Q: A phenylalanine on a short helix stands out at this site on the target, an archaeal DUF3368 domain-containing protein. The binder is an 87-residue helical minibinder.

Target: MKVVSNSSPLIFLSAVGMLDLLKAEFEEILVPEAVYDEVTSNELKGSNEVKHADWIKALPIKNIDVISFLPILDRGEESAIVLSIEQNADLILLDDLAGRRAAMMQGLNVMGTLGFLKVMHRKGRIKNFKEVLDSLQKHGFWMNADLYSRMLED

Starting binder: MSSWFDVLAEELRRLAAEEGKSYEEIVEEQKEFLRRKLADPSLPEEEREFAEVYLRLLSAGEGESQSEIEALKAKFSKSFRRFVRRR

Structure prediction before any mutation:
Amino acid sequence: MKVVSNSSPLIFLSAVGMLDLLKAEFEEILVPEAVYDEVTSNELKGSNEVKHADWIKALPIKNIDVISFLPILDRGEESAIVLSIEQNADLILLDDLAGRRAAMMQGLNVMGTLGFLKVMHRKGRIKNFKEVLDSLQKHGFWMNADLYSRMLED
Amino acid sequence: MSSWFDVLAEELRRLAAEEGKSYEEIVEEQKEFLRRKLADPSLPEEEREFAEVYLRLLSAGEGESQSEIEALKAKFSKSFRRFVRRR
């Protein structure tokens, strides 16, 4: 299975201590170099965890010129979608609504941080799911009350 | 029914709001960028095809039928993938 990730899933999974679940589920995660540079900057909490994860592979996108045509998505999102197309990825990890919609329109399978955590919870890989969701919110992951409640439902 | 172009157009509207510009101003900036690209005779074929379709969609007005617009939106998605995979 070939999986590409944007910055947000890596940042938030690291923040809640769940980054290694990506390795357990997918074995390897591909990221564009722009995403890798963002998540490994010294300004981000978990940057060292990502730097030392040898299963997270930074790849250059081959067609840089495409990025200049699409100024409306952030560079990480655009790069992740382009890399996913170039690599024929089976799944792309994206949280932002615009990026997710763009990826779906390209025929990509999309999963967000919450979707991934829900799958891990259903597989019994998360001991206290409510604590993980609360930790996500504490780290700035926004969820409205309806979404939060639906996440806790089995 | 949403298309890749519809997603892009919604994001152009959001960008306009963030920058304090009208949608028409952002669209004109994009059209000018595309015109400069298309003026380059060395522009690769796949990139040229994508730029032409994108410019036509941004310029779509009362002259195109709804079915012509939908055909262009499909071509936008296809030409984008071809442009990405050119190498």
């Amino acid at each position: 299975m070939k999986v590409v990730s944007n910055s947000s899933p890596l940042i938030f999974l690291s923040a809640v201590g769940m980054l290694d679940l990506l390795k357990a589920e997918f074995e390897e995660i591909l990221v564009p170099e722009a995403v890798y540079d963002e998540v490994t900057s010294n300004e981000l909490k978990g940057s060292n965890e990502v730097k030392h994860a040898d299963w997270i592979k930074a790849l250059p996108i081959k067609n840089i010129d495409v990025i200049s045509f699409l100024p409306i998505l952030d560079r990480g999102e655009e790069s992740a979608i382009v890399l996913s197309i170039e690599q024929n990825a089976d799944l792309i990890l994206l949280d932002d609504l615009a990026g997710r919609r763009a990826a779906m329109m390209q025929g990509l399978n999309v999963m967000g941080t919450l979707g991934f955590l829900k799958v891990m919870h259903r597989k019994g890989r998360i001991k206290n799911f409510k604590e993980v969701l609360d930790s996500l919110q504490k780290h700035g992951f926004w969820m409205n009350a309806d979404l939060y409640s639906r996440m806790l439902e089995d | 029914m949403s298309s890749w172009f519809d997603v892009l157009a919604e994001e152009l509207r959001r960008l306009a709001a963030e920058e304090g510009k009208s949608y028409e101003e952002i669209v004109e900036e994009q059209k000018e960028f595309l015109r400069r690209k298309l003026a380059d005779p060395s522009l690769p074929e796949e990139e040229r095809e994508f730029a032409e379709v994108y410019l036509r969609l941004l310029s779509a007005g009362e002259g195109e039928s709804q079915s012509e617009i939908e055909a262009l939106k499909a071509k936008f998605s296809k030409s984008f993938r071809r442009f990405v995979r050119r190498r």

What are the answers based on?

A: Every structure and binding outcome here is computed, not measured. Each variant is compared with the template, the best design so far.

Q: Where does valine 7 to methionine, in helix 1, stand against the starting binder?

A: Ahead, by prediction, so it becomes the template. Position 7 keeps target Ala102 and trades Arg101 for Glu78. Binder Trp4 gains target Leu73 and Ile81, which may offset binder Glu10 losing its salt bridge to target Arg101.

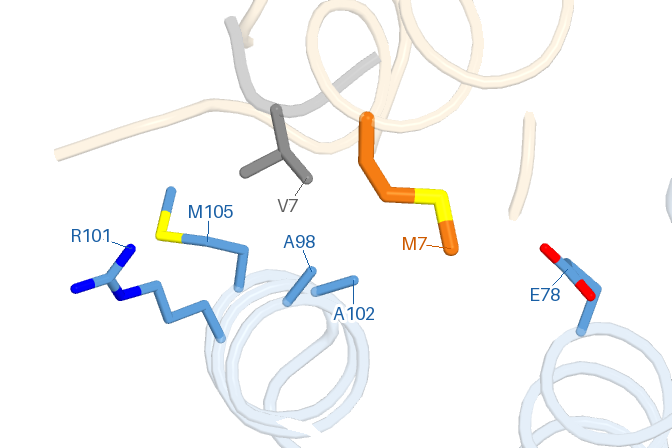
Valine 7 to methionine near target Glu78, Arg101 and Ala102, with the old side chain gray, the new orange and target residues blue. Each close-up shows one of several predicted models, with close polar atoms joined by dashes; only those that persist from model to model count as bonds in the text.

Q: Say we change serine 3 to tyrosine, alanine 51 to methionine and arginine 85 to serine. Gain, loss or no change?

A: A large predicted loss, with no reliable pose. Binder Ser3 and Ala51 only graze the target, whereas Arg85, in helix 4, hydrogen-bonds to target Asn88 and the Ile85 backbone. Serine is probably too short for that, but no edit is isolated.

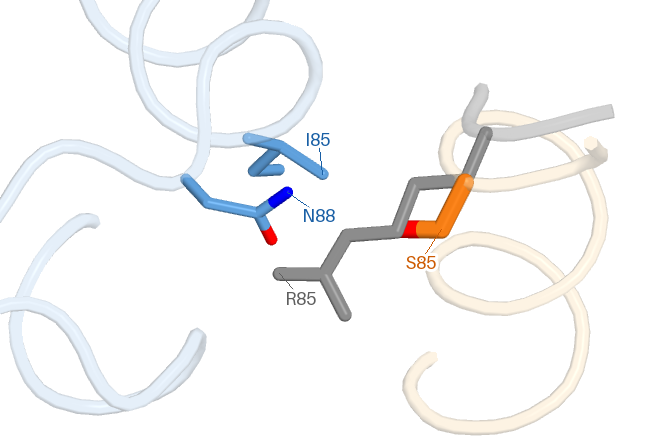
Arginine 85 to serine, overlaid on the earlier pose beside target Ile85 and Asn88.

Q: What is expected from tryptophan 4 to phenylalanine, methionine 7 to valine and phenylalanine 80 to tyrosine?

A: Much stronger predicted binding, and all are carried forward. Phe4 exchanges target Leu73 and Ile81 for Leu70 and Met105. Val7 returns to target Arg101, and binder Glu10 regains its salt bridge. In helix 4, Tyr80 keeps a ring against target Val66 and Ile85 while adding a hydrogen bond to Glu78. The credit cannot be divided.

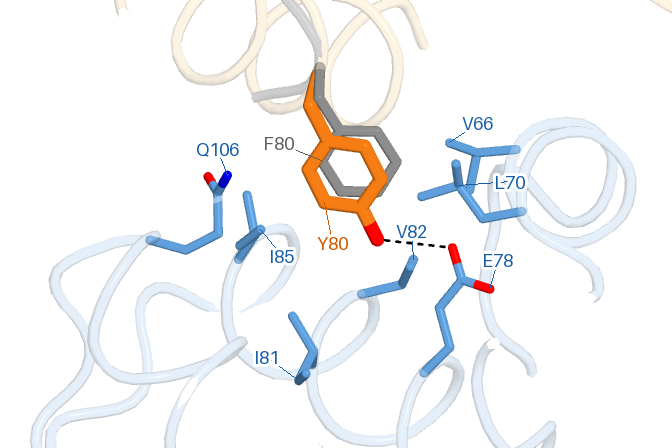
Phenylalanine 80 to tyrosine among target Val66, Leu70, Glu78 and Ile85.

Q: Is binding better after phenylalanine 76 to lysine?

A: No, it is predicted to be far worse, with no dependable placement. Contacts don't explain this, since Phe76, in helix 4, has no lasting target partner. Its ring may support the binder's own fold.

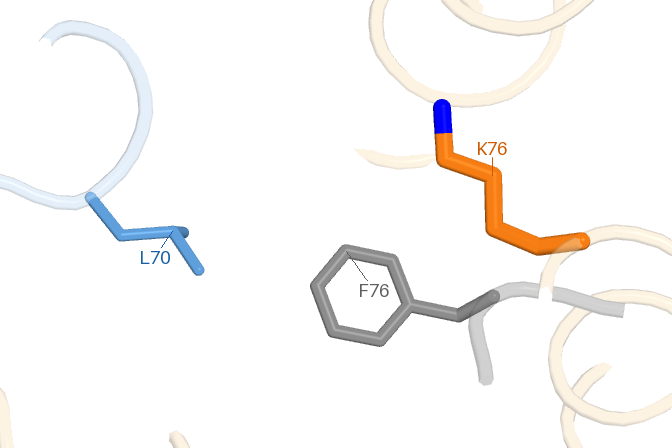
Phenylalanine 76 to lysine, overlaid on the earlier pose near target Leu70.

Q: Is binding lost with phenylalanine 50 to valine and alanine 51 to valine?

A: Yes, predicted binding falls sharply, and the pose is uncertain. In helix 3, Phe50 rests on target Phe69 and Leu70, and Ala51 brushes Phe69. Valines could leave a gap at one position and crowd the other, and their branching suits helices poorly.

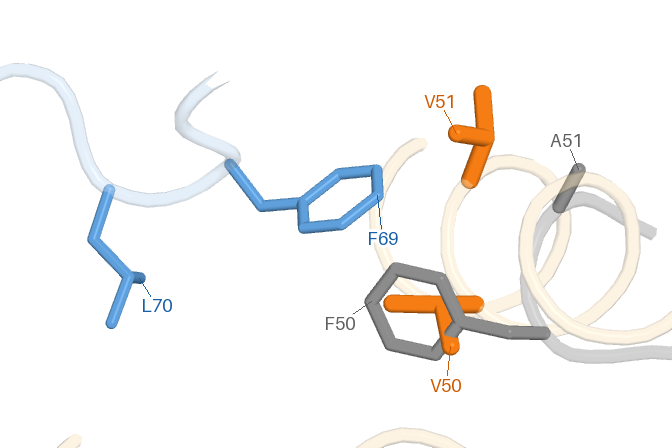
Phenylalanine 50 and alanine 51 to valine beside target Phe69 and Leu70.

Q: Where does glutamate 11 to valine with arginine 87 to lysine stand?

A: About level with the template in predicted binding, so neither is kept. Position 11, in helix 1, moves from target Ala98 to Ile72. At the binder's tail, Lys87 turns a faint touch on target Lys62 and Asn63 into packing and pairs with Asp65, to no net benefit.

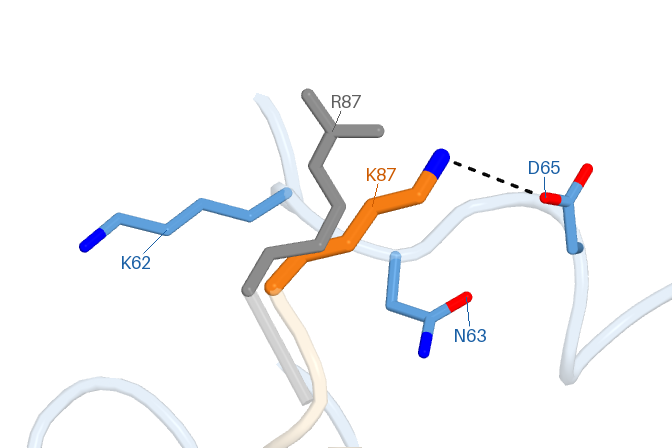
Arginine 87 to lysine near target Lys62, Asn63 and Asp65.

Q: Say we change phenylalanine 4 to leucine. Gain or loss?

A: A predicted loss. Phe4 spans target Leu70, Ala102, Met105 and Gln106, while leucine holds only Ala102. Binder Ser77 also loses its hydrogen bond to target Gln106. This patch seems to need a ring's breadth as well as hydrophobicity.

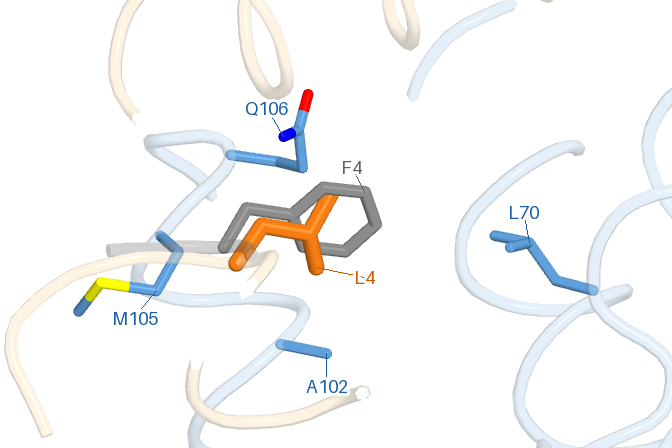
Phenylalanine 4 to leucine beside target Leu70, Ala102, Met105 and Gln106.

Q: What is the expected effect of glutamate 47 to alanine?

A: It is expected to enhance binding, and it joins the template. Glu47, in helix 3, puts a negative charge near target Asp65. Alanine merely skims target Phe69, so relief of that repulsion is the likely benefit.

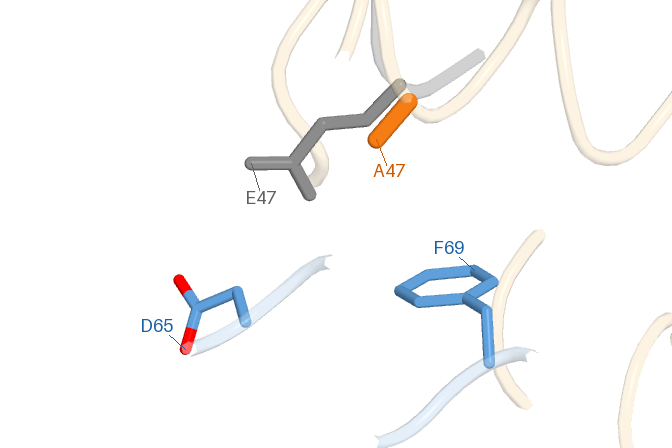
Glutamate 47 to alanine near target Asp65 and Phe69.

Q: Is binding better after phenylalanine 4 to tryptophan and lysine 37 to tryptophan?

A: No, the prediction is far worse. Trp4 keeps target Ala102 and gains Leu73, but gives up Leu70, Met105 and Gln106. In helix 2, Trp37 lies against target Phe69 as lysine does. A poorer fit at position 4 is plausible, though either edit could contribute.

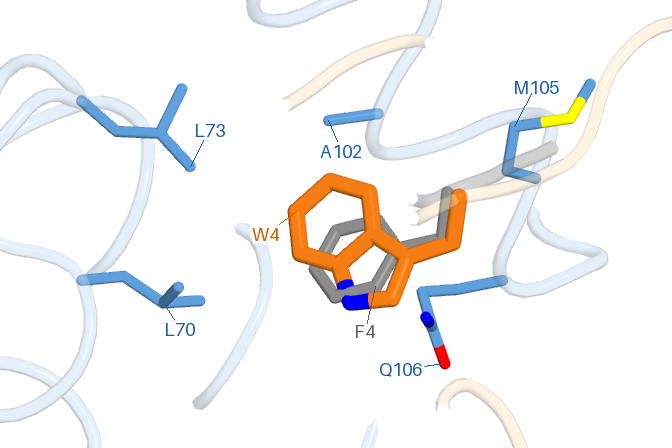
Phenylalanine 4 to tryptophan among target Leu70, Leu73, Ala102, Met105 and Gln106.

Q: Is binding lost with glutamine 30 to arginine and arginine 86 to serine?

A: No, a gain is predicted, and both enter the template. Gln30, in helix 2, hardly reaches the target, whereas the longer arginine hydrogen-bonds to the target's Phe69 backbone and leans on Pro71. Ser86 forfeits a salt bridge to target Asp65. Arg30 looks the likelier helper, but is not tested alone.

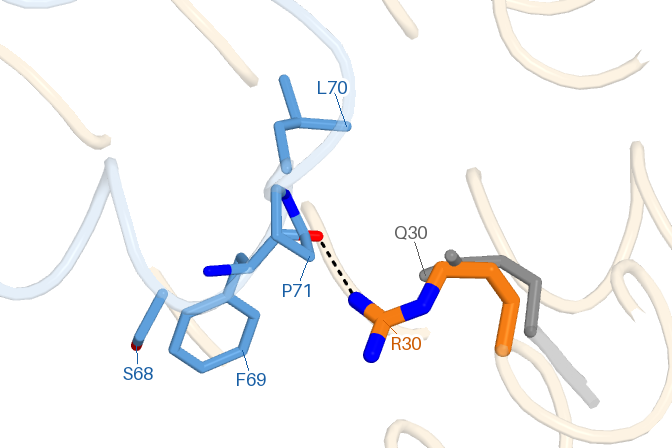
Glutamine 30 to arginine beside target Phe69 and Pro71.

Q: Where does the variant with valine 7 to alanine, phenylalanine 76 to tyrosine and tyrosine 80 to phenylalanine stand?

A: Far behind the template, by prediction. Ala7 slips from target Ala102 to Ala98, and Tyr76 reaches target Met105. Phe80 keeps its packing but lacks the hydroxyl that bonds to target Glu78. Binder Phe4 also leaves target Leu70 and Gln106, so several causes are possible.

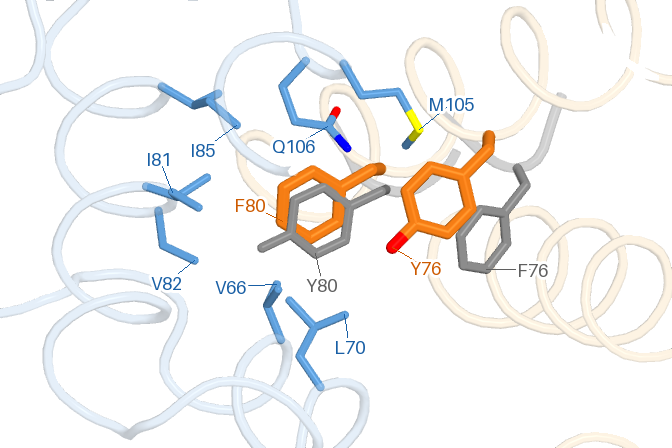
Tyrosine 80 to phenylalanine and phenylalanine 76 to tyrosine near target Val66, Leu70, Ile85 and Met105.

Q: Say we change glutamate 11 to alanine, arginine 81 to leucine and valine 84 to glycine. Gain or loss?

A: A large predicted loss. Ala11 leaves target Ala98, and Leu81 meets target Ile85 but cannot keep arginine's hydrogen bond to Gln106. Gly84 gives up valine's packing on target Val66, Val82 and Ile85, and may loosen helix 4. Binder Arg30 and Arg85 lose their hydrogen bonds too.

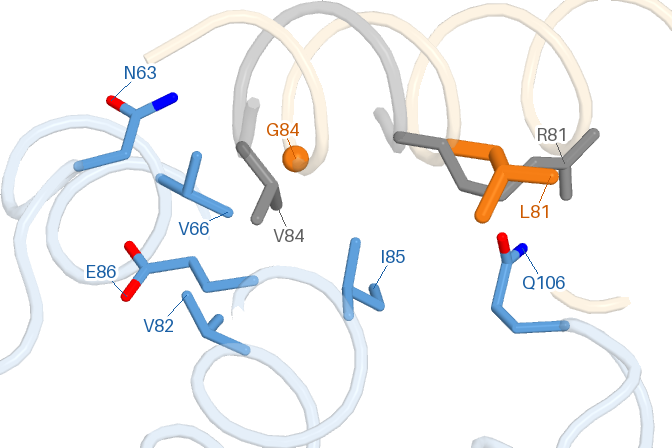
Valine 84 to glycine and arginine 81 to leucine near target Val66, Val82, Ile85 and Gln106.

Q: What is expected from phenylalanine 50 to glutamate, alanine 51 to arginine and arginine 87 to lysine?

A: Greatly diminished predicted binding. The pose shifts, taking Glu50 away from target Phe69 and Leu70 and close to the like-charged Asp90. Arg51 pairs with that aspartate, while Lys87 loses arginine's hold on target Lys62, Asn63 and Asp65. Charges probably suit this hydrophobic face of helix 3 poorly.

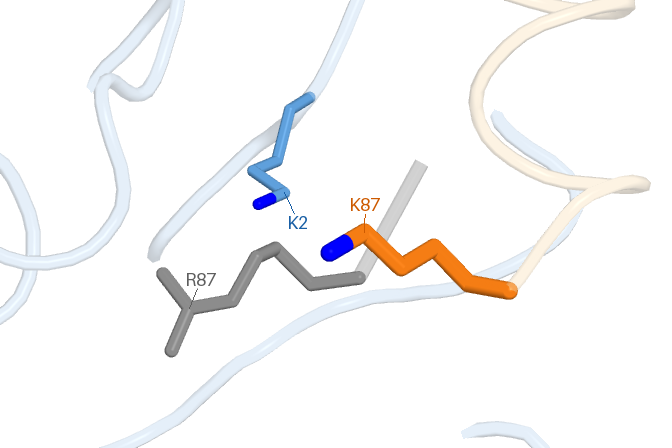
Arginine 87 to lysine near target Lys2, with the old binder overlaid on the new pose.

Q: Is binding better after alanine 51 to valine alone?

A: No, it is predicted to be worse. Valine presses on target Phe69, which alanine only brushes, but binder Phe50 loses that ring and binder Phe33 loses target Ser68. The added bulk apparently displaces more useful packing.

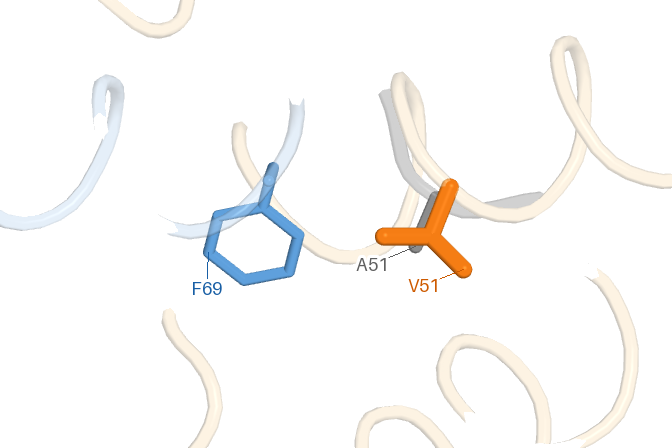
Alanine 51 to valine beside target Phe69.

Q: Is binding lost with glutamate 10 to alanine, phenylalanine 50 to methionine and phenylalanine 76 to leucine?

A: Yes, predicted binding declines. Ala10 drops the salt bridge to target Arg101, and Leu76 loses a faint contact with target Leu70. Met50 keeps target Phe69 and Leu70 and adds Val66. The missing charge pair or either missing ring could be responsible.

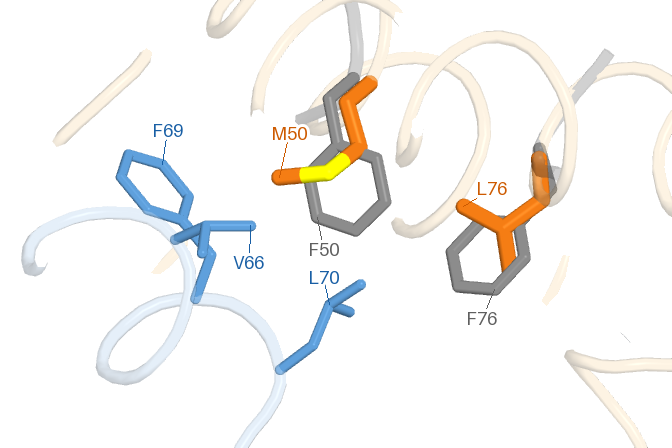
Phenylalanine 50 to methionine and phenylalanine 76 to leucine near target Val66, Phe69 and Leu70.

Q: Where does the variant with serine 3 to glycine, arginine 81 to proline and valine 84 to alanine stand?

A: Far behind in the predictions, without a trustworthy pose. Ser3 only grazes target Met105, but Arg81 bonds to target Gln106 and Val84 covers a hydrophobic patch. Proline probably disrupts helix 4 and alanine would fill less space, though their effects are not separated.

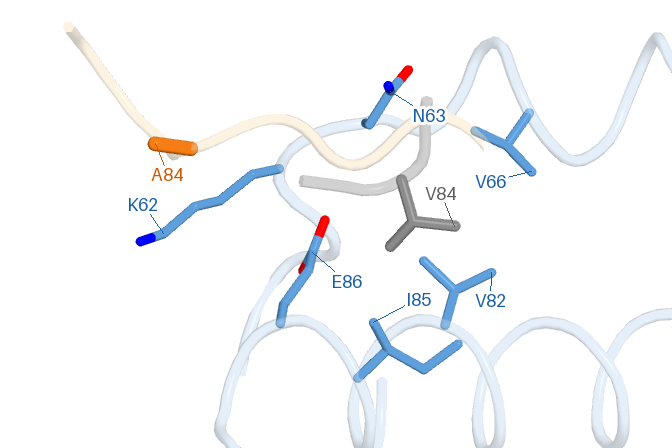
Valine 84 to alanine, overlaid on the earlier pose near target Val66, Val82 and Ile85.

Q: Which design comes out best?

A: The one carrying Phe4, Arg30, Ala47, Tyr80 and Ser86. It is predicted to bind far better than the start, with a confidently modelled interface.

Final binder: MSSFFDVLAEELRRLAAEEGKSYEEIVEERKEFLRRKLADPSLPEEAREFAEVYLRLLSAGEGESQSEIEALKAKFSKSYRRFVRSR

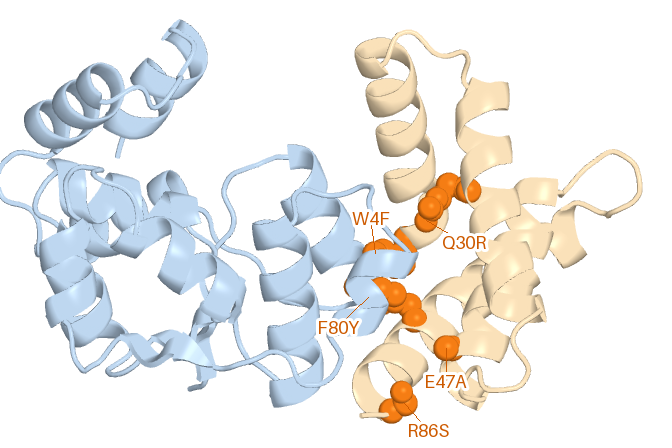
The final complex, target pale blue and binder pale orange, with side chains that differ from the start as orange spheres.

Q: What does this target want from a binder?

A: The predictions favor hydrophobic packing edged with polar bonds. Binder Phe4 spans target Leu70, Ala102 and Met105, and binder Phe33, Phe50 and Phe83 surround target Phe69. Binder Tyr80 and Val84 cover target Val66 and Ile85, with the tyrosine hydroxyl reaching Glu78.

Around these, the favored design pairs Glu10 with target Arg101, and uses arginines at 30, 81 and 85 to bond to the target's Phe69 backbone, Gln106 and Asn88, respectively. Most of these roles are inferred from contacts or grouped edits.

Single edits give the clearest guidance: the predictions favor phenylalanine over leucine at 4, phenylalanine over lysine at 76, and small alanines at 47 and 51. They argue against an acid near target Asp65, crowding target Phe69 and, less certainly, glycine or proline in helix 4.